Student: A tyrosine stands out at this site, on a helix just past a loop bearing an aspartate and a glutamine. It belongs to our target, a PUM-HD domain-containing protein from Pentapetalae.

The target sequence is: MEEIMSTVSMLAQDQYGNYVIQHVLEHGKPDERTVIITELAGKIVQMSQQKFASNVVEKCLTFGGPEERELLVNEMLGTTDENEPLQAMMKDQFANYVVQKVLETCDDQQRELILTRIKVHLNALKKYTYGKHIVARVEKLVAAGERRSLQSMNQPQVA

The starting design, an 82-residue minibinder, is: SDDDDERARRFWRLMFVVARIIVLMRRGLVTEEIEEAAEEAVEEAEEVLEEEDVEEADRELIAALLEILEELLRERRRRRRQ

The predicted pose of the binder on its target:
């Protein structure tokens, strides 16, 4: 297993290896998923910005357990207010889809934290010449996340 | 249960070994040691494919990786002959 841990990061970024990692995340045992997710922890922001590894991160969020998702979300939020991983991720061609996956899979407390942080970055994003496309994408993320949060708080399922 | 867990671990170790060898060979990082490991992995993968209790998704993945690995080995052998 330690040999596998040393190669997880390499395979996740590979045009062929990423499929093996995704396969284990979907079909593997819980302890095998934990090994993969633990190895990628600390690297999630970086991996989310990579063409092949971004798909692996989405699968970590989809198939990981609550504790594992919390670990990944906390990394995206950063440890201090000077660490702005979400801003980099929202601007990135691959990582913005990871942020959308987070909003689909996280619990209500984490979703509120993420949405609050995203709204702070919307003001900063208005300064960039790429404006409309980046802002529209981020606003779509916020709208989708708010819709999900409202559904889980107080709206019953349609009878 | 214990036998299923051990089989699953062996299968995943094989898959990661095969994938790692493919990555290294495609990047041109081929040593005699890596070639030998690749040939051993082909044999082990073929044994796994003959097992009746392998799930279809797992069988499809290992078969696809085996085809890639075998092609890389054939290309390596052609280059050595020239």
């Amino acid at each position: 297993m330690e040999e596998i841990m040393s190669t997880v990061s390499m395979l996740a970024q590979d045009q062929y290896g990423n499929y093996v990692i995704q396969h284990v995340l979907e079909h593997g045992k819980p302890d095998e998923r934990t090994v993969i997710i633990t190895e990628l922890a600390g690297k999630i922001v970086q991996m989310s910005q990579q063409k092949f590894a971004s798909n692996v991160v989405e699968k970590c969020l989809t198939f990981g357990g609550p504790e594992e998702r919390e670990l990944l979300v906390n990394e995206m939020l950063g440890t201090t207010d000077e660490n702005e991983p979400l801003q980099a991720m929202m601007k990135d061609q691959f990582a913005n889809y990871v942020v959308q996956k987070v909003l689909e899979t996280c619990d209500d407390q984490q979703r509120e934290l993420i949405l609050t942080r995203i709204k702070v970055h919307l003001n900063a994003l208005k300064k960039y010449t790429y404006g409309k496309h980046i802002v529209a994408r981020v606003e779509k993320l916020v709208a989708a996340g708010e819709r999900r949060s409202l559904q889980s708080m107080n709206q019953p399922q349609v009878a | 249960s214990d036998d299923d867990d051990e089989r699953a671990r062996r299968f995943w170790r094989l898959m990661f070994v095969v994938a790692r060898i493919i990555v290294l060979m495609r990047r041109g990082l081929v040593t005699e040691e890596i070639e030998e490991a690749a040939e051993e992995a082909v044999e082990e993968a073929e044994e796994v494919l003959e097992e009746e209790d392998v799930e279809e998704a797992d069988r499809e993945l290992i078969a696809a990786l085996l085809e890639i690995l075998e092609e890389l080995l054939r290309e390596r052998r052609r280059r050595r002959r020239q």

What kind of evidence do we have?

Tutor: Every structure and binding effect here is computed, and none is measured. Each step mutates the running best and is compared with it. The starting design has no reliably predicted position on the target.

Student: What does A19G do, in the binder's first helix?

Tutor: It outperforms the start in silico and becomes the running best. With Ala19 the binder has no dependable pose; with Gly19 it finds one, just grazing the target's Leu11. Glycine usually costs a helix some stability, but removing the methyl group may let this helix lie closer to the target's hydrophobic surface.

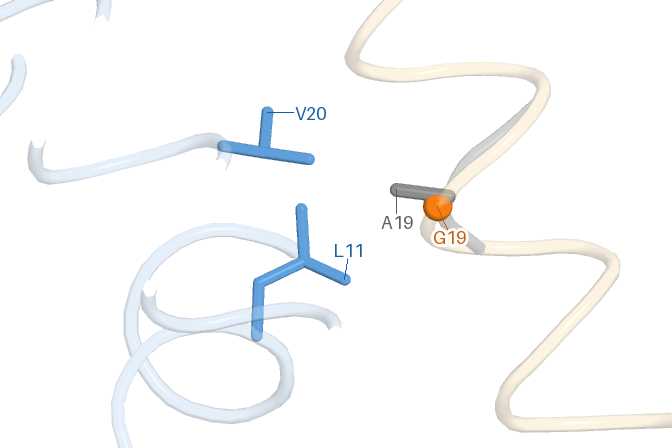
A19G near the target's Leu11 and Val20, with the old side chain gray, the new one orange and target residues blue. Here and below, any dashes link polar atoms that lie close in one sampled model; only those that persist from model to model count as bonds in the text.

Student: What about R27I, further along that helix?

Tutor: That mutation is predicted to destabilize the complex, so Arg27 stays. The arginine brushes the target's Met10, while isoleucine makes no consistent contact. So faint a touch hardly explains the loss, though isoleucine's branching near the backbone may suit this spot poorly.

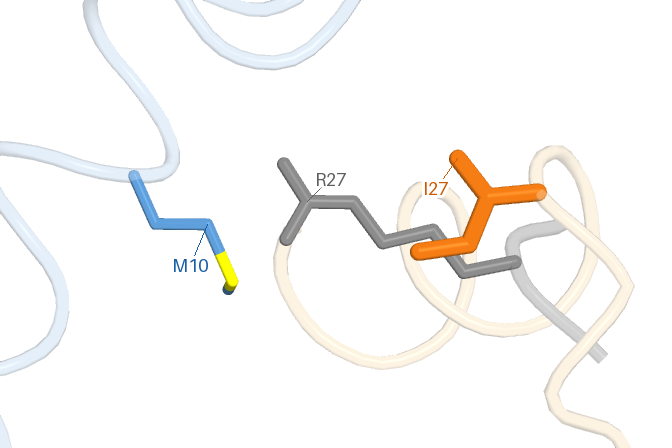
R27I beside the target's Met10.

Student: How does V23I fare?

Tutor: It underperforms in silico and is dropped. The binder's Val23 rests against the target's Met10 and Asp14, and with isoleucine the pose becomes uncertain. Since the two side chains differ by a single carbon, I infer a close fit with little spare room.

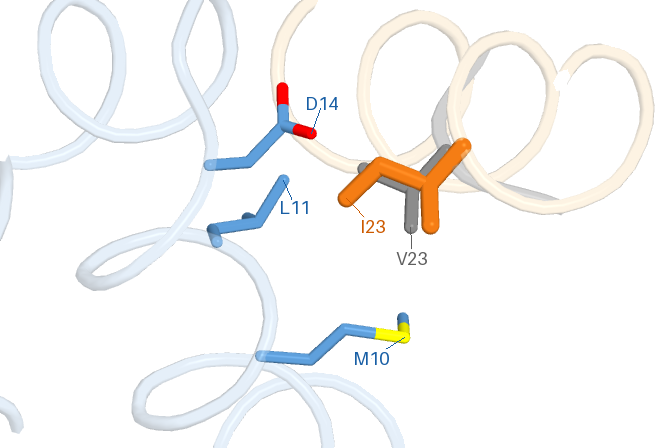
V23I with the target's Met10, Leu11 and Asp14.

Student: R9E reverses a charge in the first helix. What happens?

Tutor: The prediction is about level, and the running best stands. The binder's Arg9 forms a salt bridge with the target's Asp31, whereas glutamate finds no lasting partner. That bridge apparently adds little, perhaps because water competes well for exposed charges.

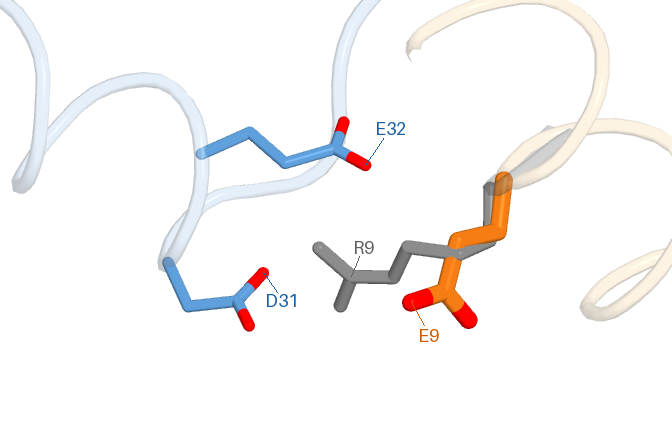
R9E near the target's Asp31 and Glu32.

Student: And A57S, in the binder's third helix?

Tutor: There is no clear computed change, so Ala57 remains. Alanine lightly touches the target's His23 and His27, and serine settles against His27. Either small side chain seems acceptable there, and the added hydroxyl brings no evident benefit.

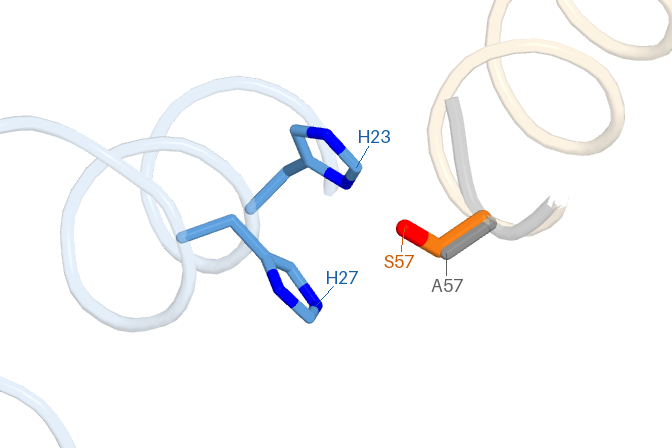
A57S next to the target's His23 and His27.

Student: Back in the first helix, what comes of R26V?

Tutor: It is predicted to destabilize the complex severely and is discarded. The binder's Arg26 makes a salt bridge with the target's Asp14 and lies along Gln15 and Tyr16. Valine has neither the charge nor the reach, and the model can no longer place the binder reliably. The arginine probably contributes through both its charged tip and its long stem.

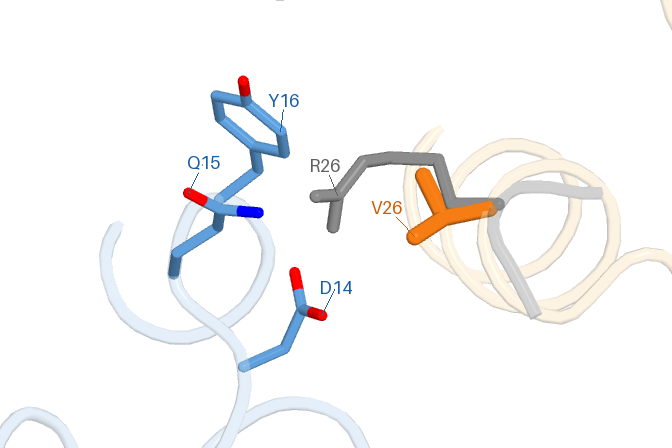
R26V with the target's Asp14, Gln15 and Tyr16.

Student: What is the result for R20L?

Tutor: This variant underperforms by a wide margin in silico, so Arg20 is retained. The arginine leans on the target's Thr7 and Met10; with leucine, no trustworthy pose emerges. Arginine can cover a surface with its stem while keeping its tip in water, which a shorter, branched leucine may be unable to imitate.

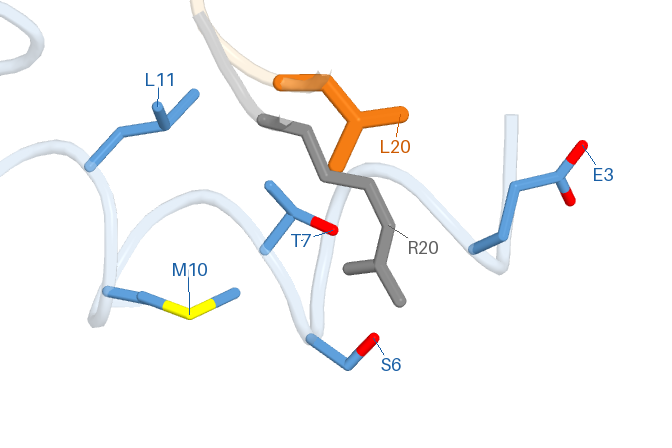
R20L among the target's Glu3, Ser6, Thr7, Met10 and Leu11.

Student: How about I22A, in the same helix?

Tutor: A large destabilization of the complex is predicted, and the mutation is rejected. The binder's Ile22 only skims the target's Tyr16, yet alanine leaves the pose unresolved. That contact seems too slight to explain the result. Isoleucine might also support the binder's own helical packing.

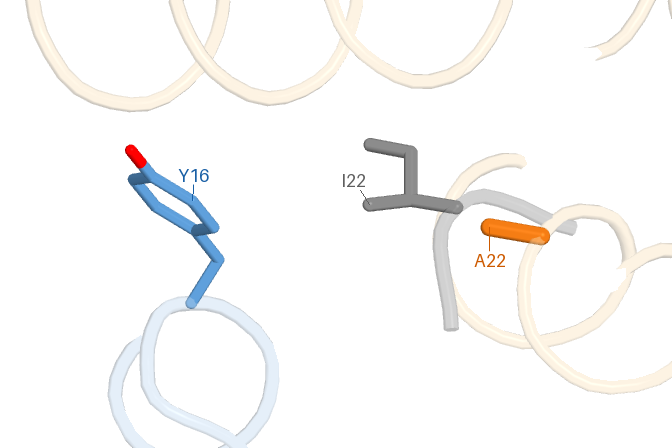
I22A near the target's Tyr16.

Student: Where does I68M, in the third helix, leave us?

Tutor: With the same running best, because it underperforms in silico. The binder's Ile68 sits against the target's Tyr16, and methionine gives no well-defined pose. Both are hydrophobic, so shape probably matters: a compact, branched side chain may present a firmer surface to the ring than a flexible one.

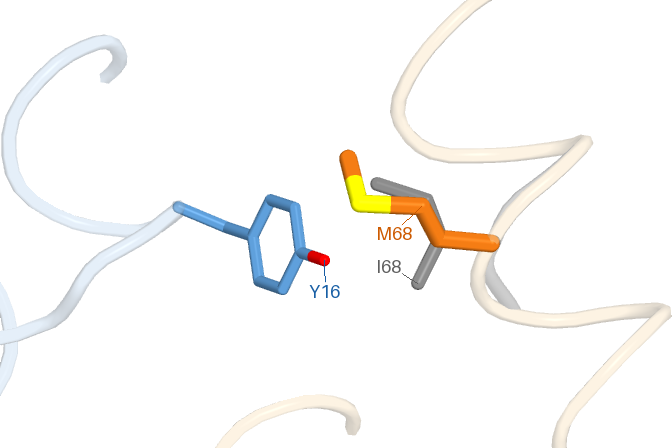
I68M against the target's Tyr16.

Student: What does A64F do, one helical turn away?

Tutor: It is predicted to stabilize the complex greatly and becomes the running best, carrying Gly19 with it. The binder's Ala64 has no persistent contact, but phenylalanine reaches the target's Tyr16 and Tyr19. The new ring plausibly fills a gap and buries aromatic surface. Elsewhere, the binder's Arg26 gains a hydrogen bond to the target's Gln15.

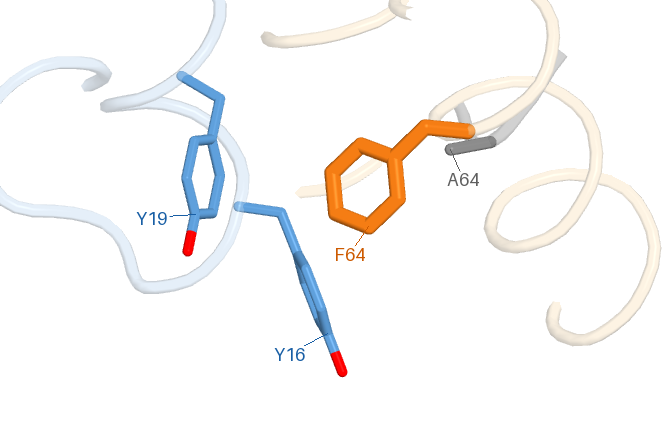
A64F with the target's Tyr16 and Tyr19.

Student: What happens with V23K?

Tutor: In silico it underperforms badly, so Val23 is kept. Valine's fit against the target's Met10 and Asp14 gives way to an unreliable pose. One might expect lysine to pair with the aspartate, but both larger replacements fare poorly here, which suggests that this position needs a compact side chain.

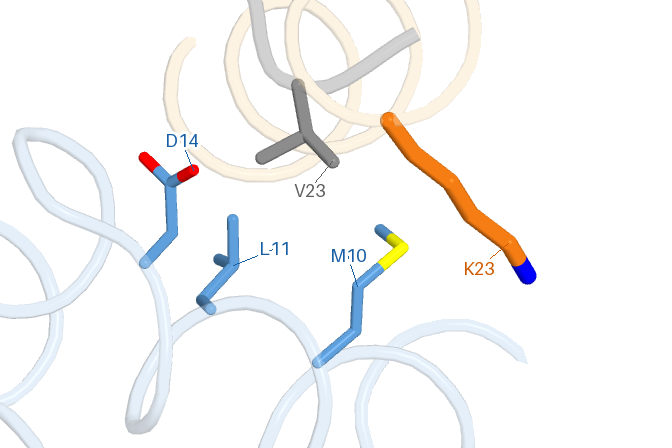
V23K laid onto the earlier design's pose, with the target's Met10, Leu11 and Asp14.

Student: And D53G, in a loop of the binder?

Tutor: It makes essentially no difference to the prediction and is not adopted. Neither aspartate nor glycine holds a contact with the target, so the loop can apparently lose this charge without disturbing the interface.

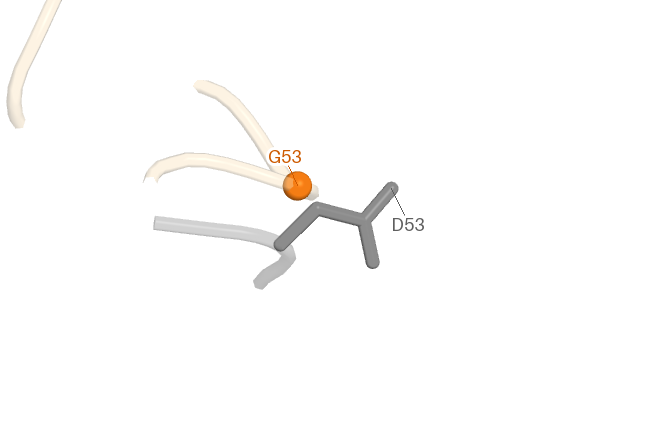
D53G, with no target residue close enough to be drawn.

Student: How does I68S turn out?

Tutor: The complex is predicted to be strongly destabilized, and Ile68 stays. Where isoleucine presses on the target's Tyr16, serine scarcely reaches it, and the hydrogen bond from the binder's Arg26 to the target's Gln15 disappears. Taken with the methionine result, this suggests the ring needs a partner of both suitable bulk and suitable shape.

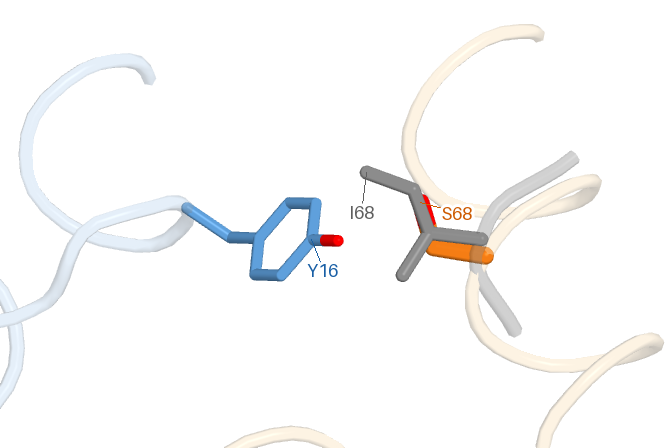
I68S beside the target's Tyr16.

Student: What about W12H, in the first helix?

Tutor: It outperforms the running best in silico and takes its place, alongside Gly19 and Phe64. The binder's Trp12 contacts the target's Ile4, Val24 and Glu32. Histidine gives up Ile4, keeps the others and adds a hydrogen bond to Glu32. A smaller, polar ring may be a better match where hydrophobic surface meets an acidic residue.

Other contacts shift too. The binder's Asp5 and Arg9 come to rest against the target's Lys29, and Arg9 picks up a salt bridge with Asp31. Meanwhile the binder's Arg26 loses its hydrogen bond to the target's Gln15, and Phe64 loses touch with the target's Tyr19. The gain may therefore reflect a reseating of the binder as well as the new hydrogen bond.

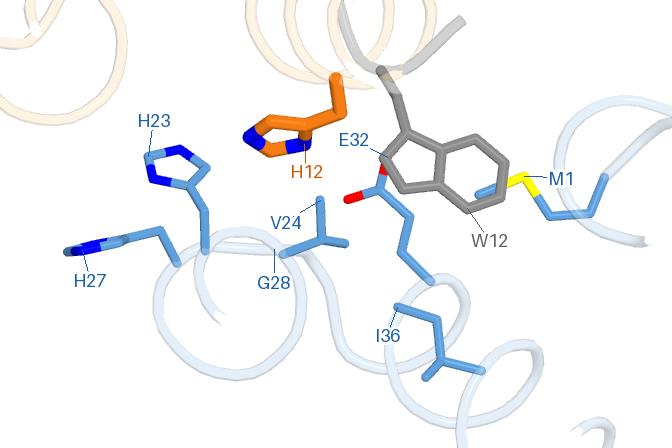
W12H with nearby target residues, including Val24, Glu32 and Ile36.

Student: What is the effect of V17I, in that same helix?

Tutor: The computed outcome is practically unchanged, so Val17 remains. Neither side chain engages the target consistently, which may be why an extra carbon is tolerated here but not at the binder's position 23.

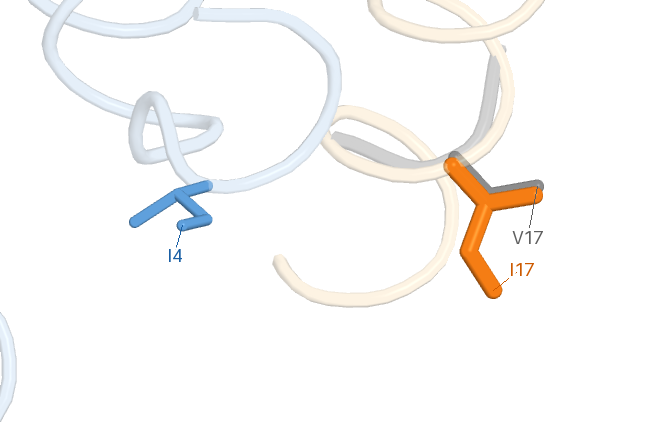
V17I near the target's Ile4.

Student: And its neighbor, with F16V?

Tutor: That mutation is predicted to destabilize the complex sharply and is set aside. The binder's Phe16 nestles among the target's Ile4, Leu11, Val20, Ile21, Val24 and Ile36, while valine retains only Ile4. The binder's Leu61 also loses contact with the target's Val20. The ring appears to fill a hydrophobic pocket that valine leaves largely empty, loosening the packing nearby.

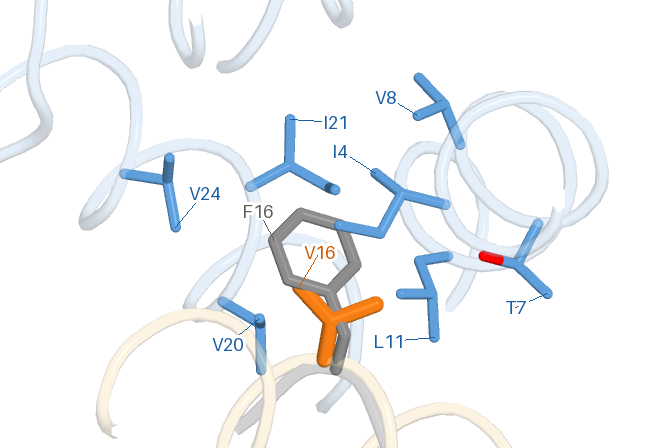
F16V amid target residues including Ile4, Leu11, Val20, Ile21 and Val24.

Student: What does R27M give?

Tutor: It roughly matches the running best in silico and is not carried forward. As with isoleucine, the faint contact between the binder's Arg27 and the target's Met10 vanishes, so that contact seems dispensable. Unbranched methionine may resemble arginine's stem better than isoleucine does, although the two mutations are made on different running bests.

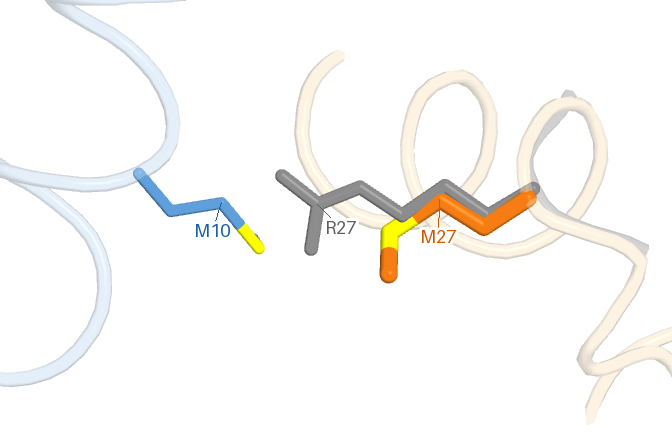
R27M near the target's Met10.

Student: Which design is best overall?

Tutor: The one with W12H+A19G+A64F. It far outperforms the start in silico, and its interface is predicted with confidence.

Its sequence is: SDDDDERARRFHRLMFVVGRIIVLMRRGLVTEEIEEAAEEAVEEAEEVLEEEDVEEADRELIAFLLEILEELLRERRRRRRQ

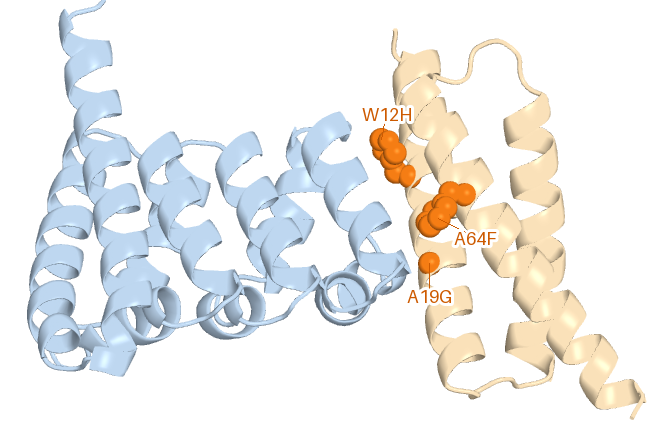
The whole final complex, with the target pale blue, the binder pale orange and the side chains that differ from the start as orange spheres.

Student: So what does this target want from a binder?

Tutor: The predictions favor a large hydrophobic ring, the binder's Phe16, in the pocket around the target's Leu11, Val20 and Val24. They also favor covering the target's Tyr16 with an aromatic Phe64 and a branched Ile68. Between these regions, the binder's Met15, Leu61 and Leu65 meet the target's Val20, and Asp58 hydrogen-bonds to the target's His23, though no step tests those positions.

Along the binder's first helix, the preferred residues are a tiny Gly19, a compact Val23 against the target's Met10, and a bulky hydrophobic Ile22. Long arginines suit positions 20 and 26, the first lying over the target's Thr7 and Met10 and the second pairing with its Asp14. At position 12, histidine is favored over tryptophan and offers a hydrogen bond to the target's Glu32.

The changes tried at binder positions 9, 17, 53 and 57 have little predicted effect. The predictions argue against shrinking Phe16 or Ile22, enlarging Val23, exchanging Ile68 for a flexible or small polar residue, and replacing Arg20, Arg26 or Arg27 with a branched hydrophobic one.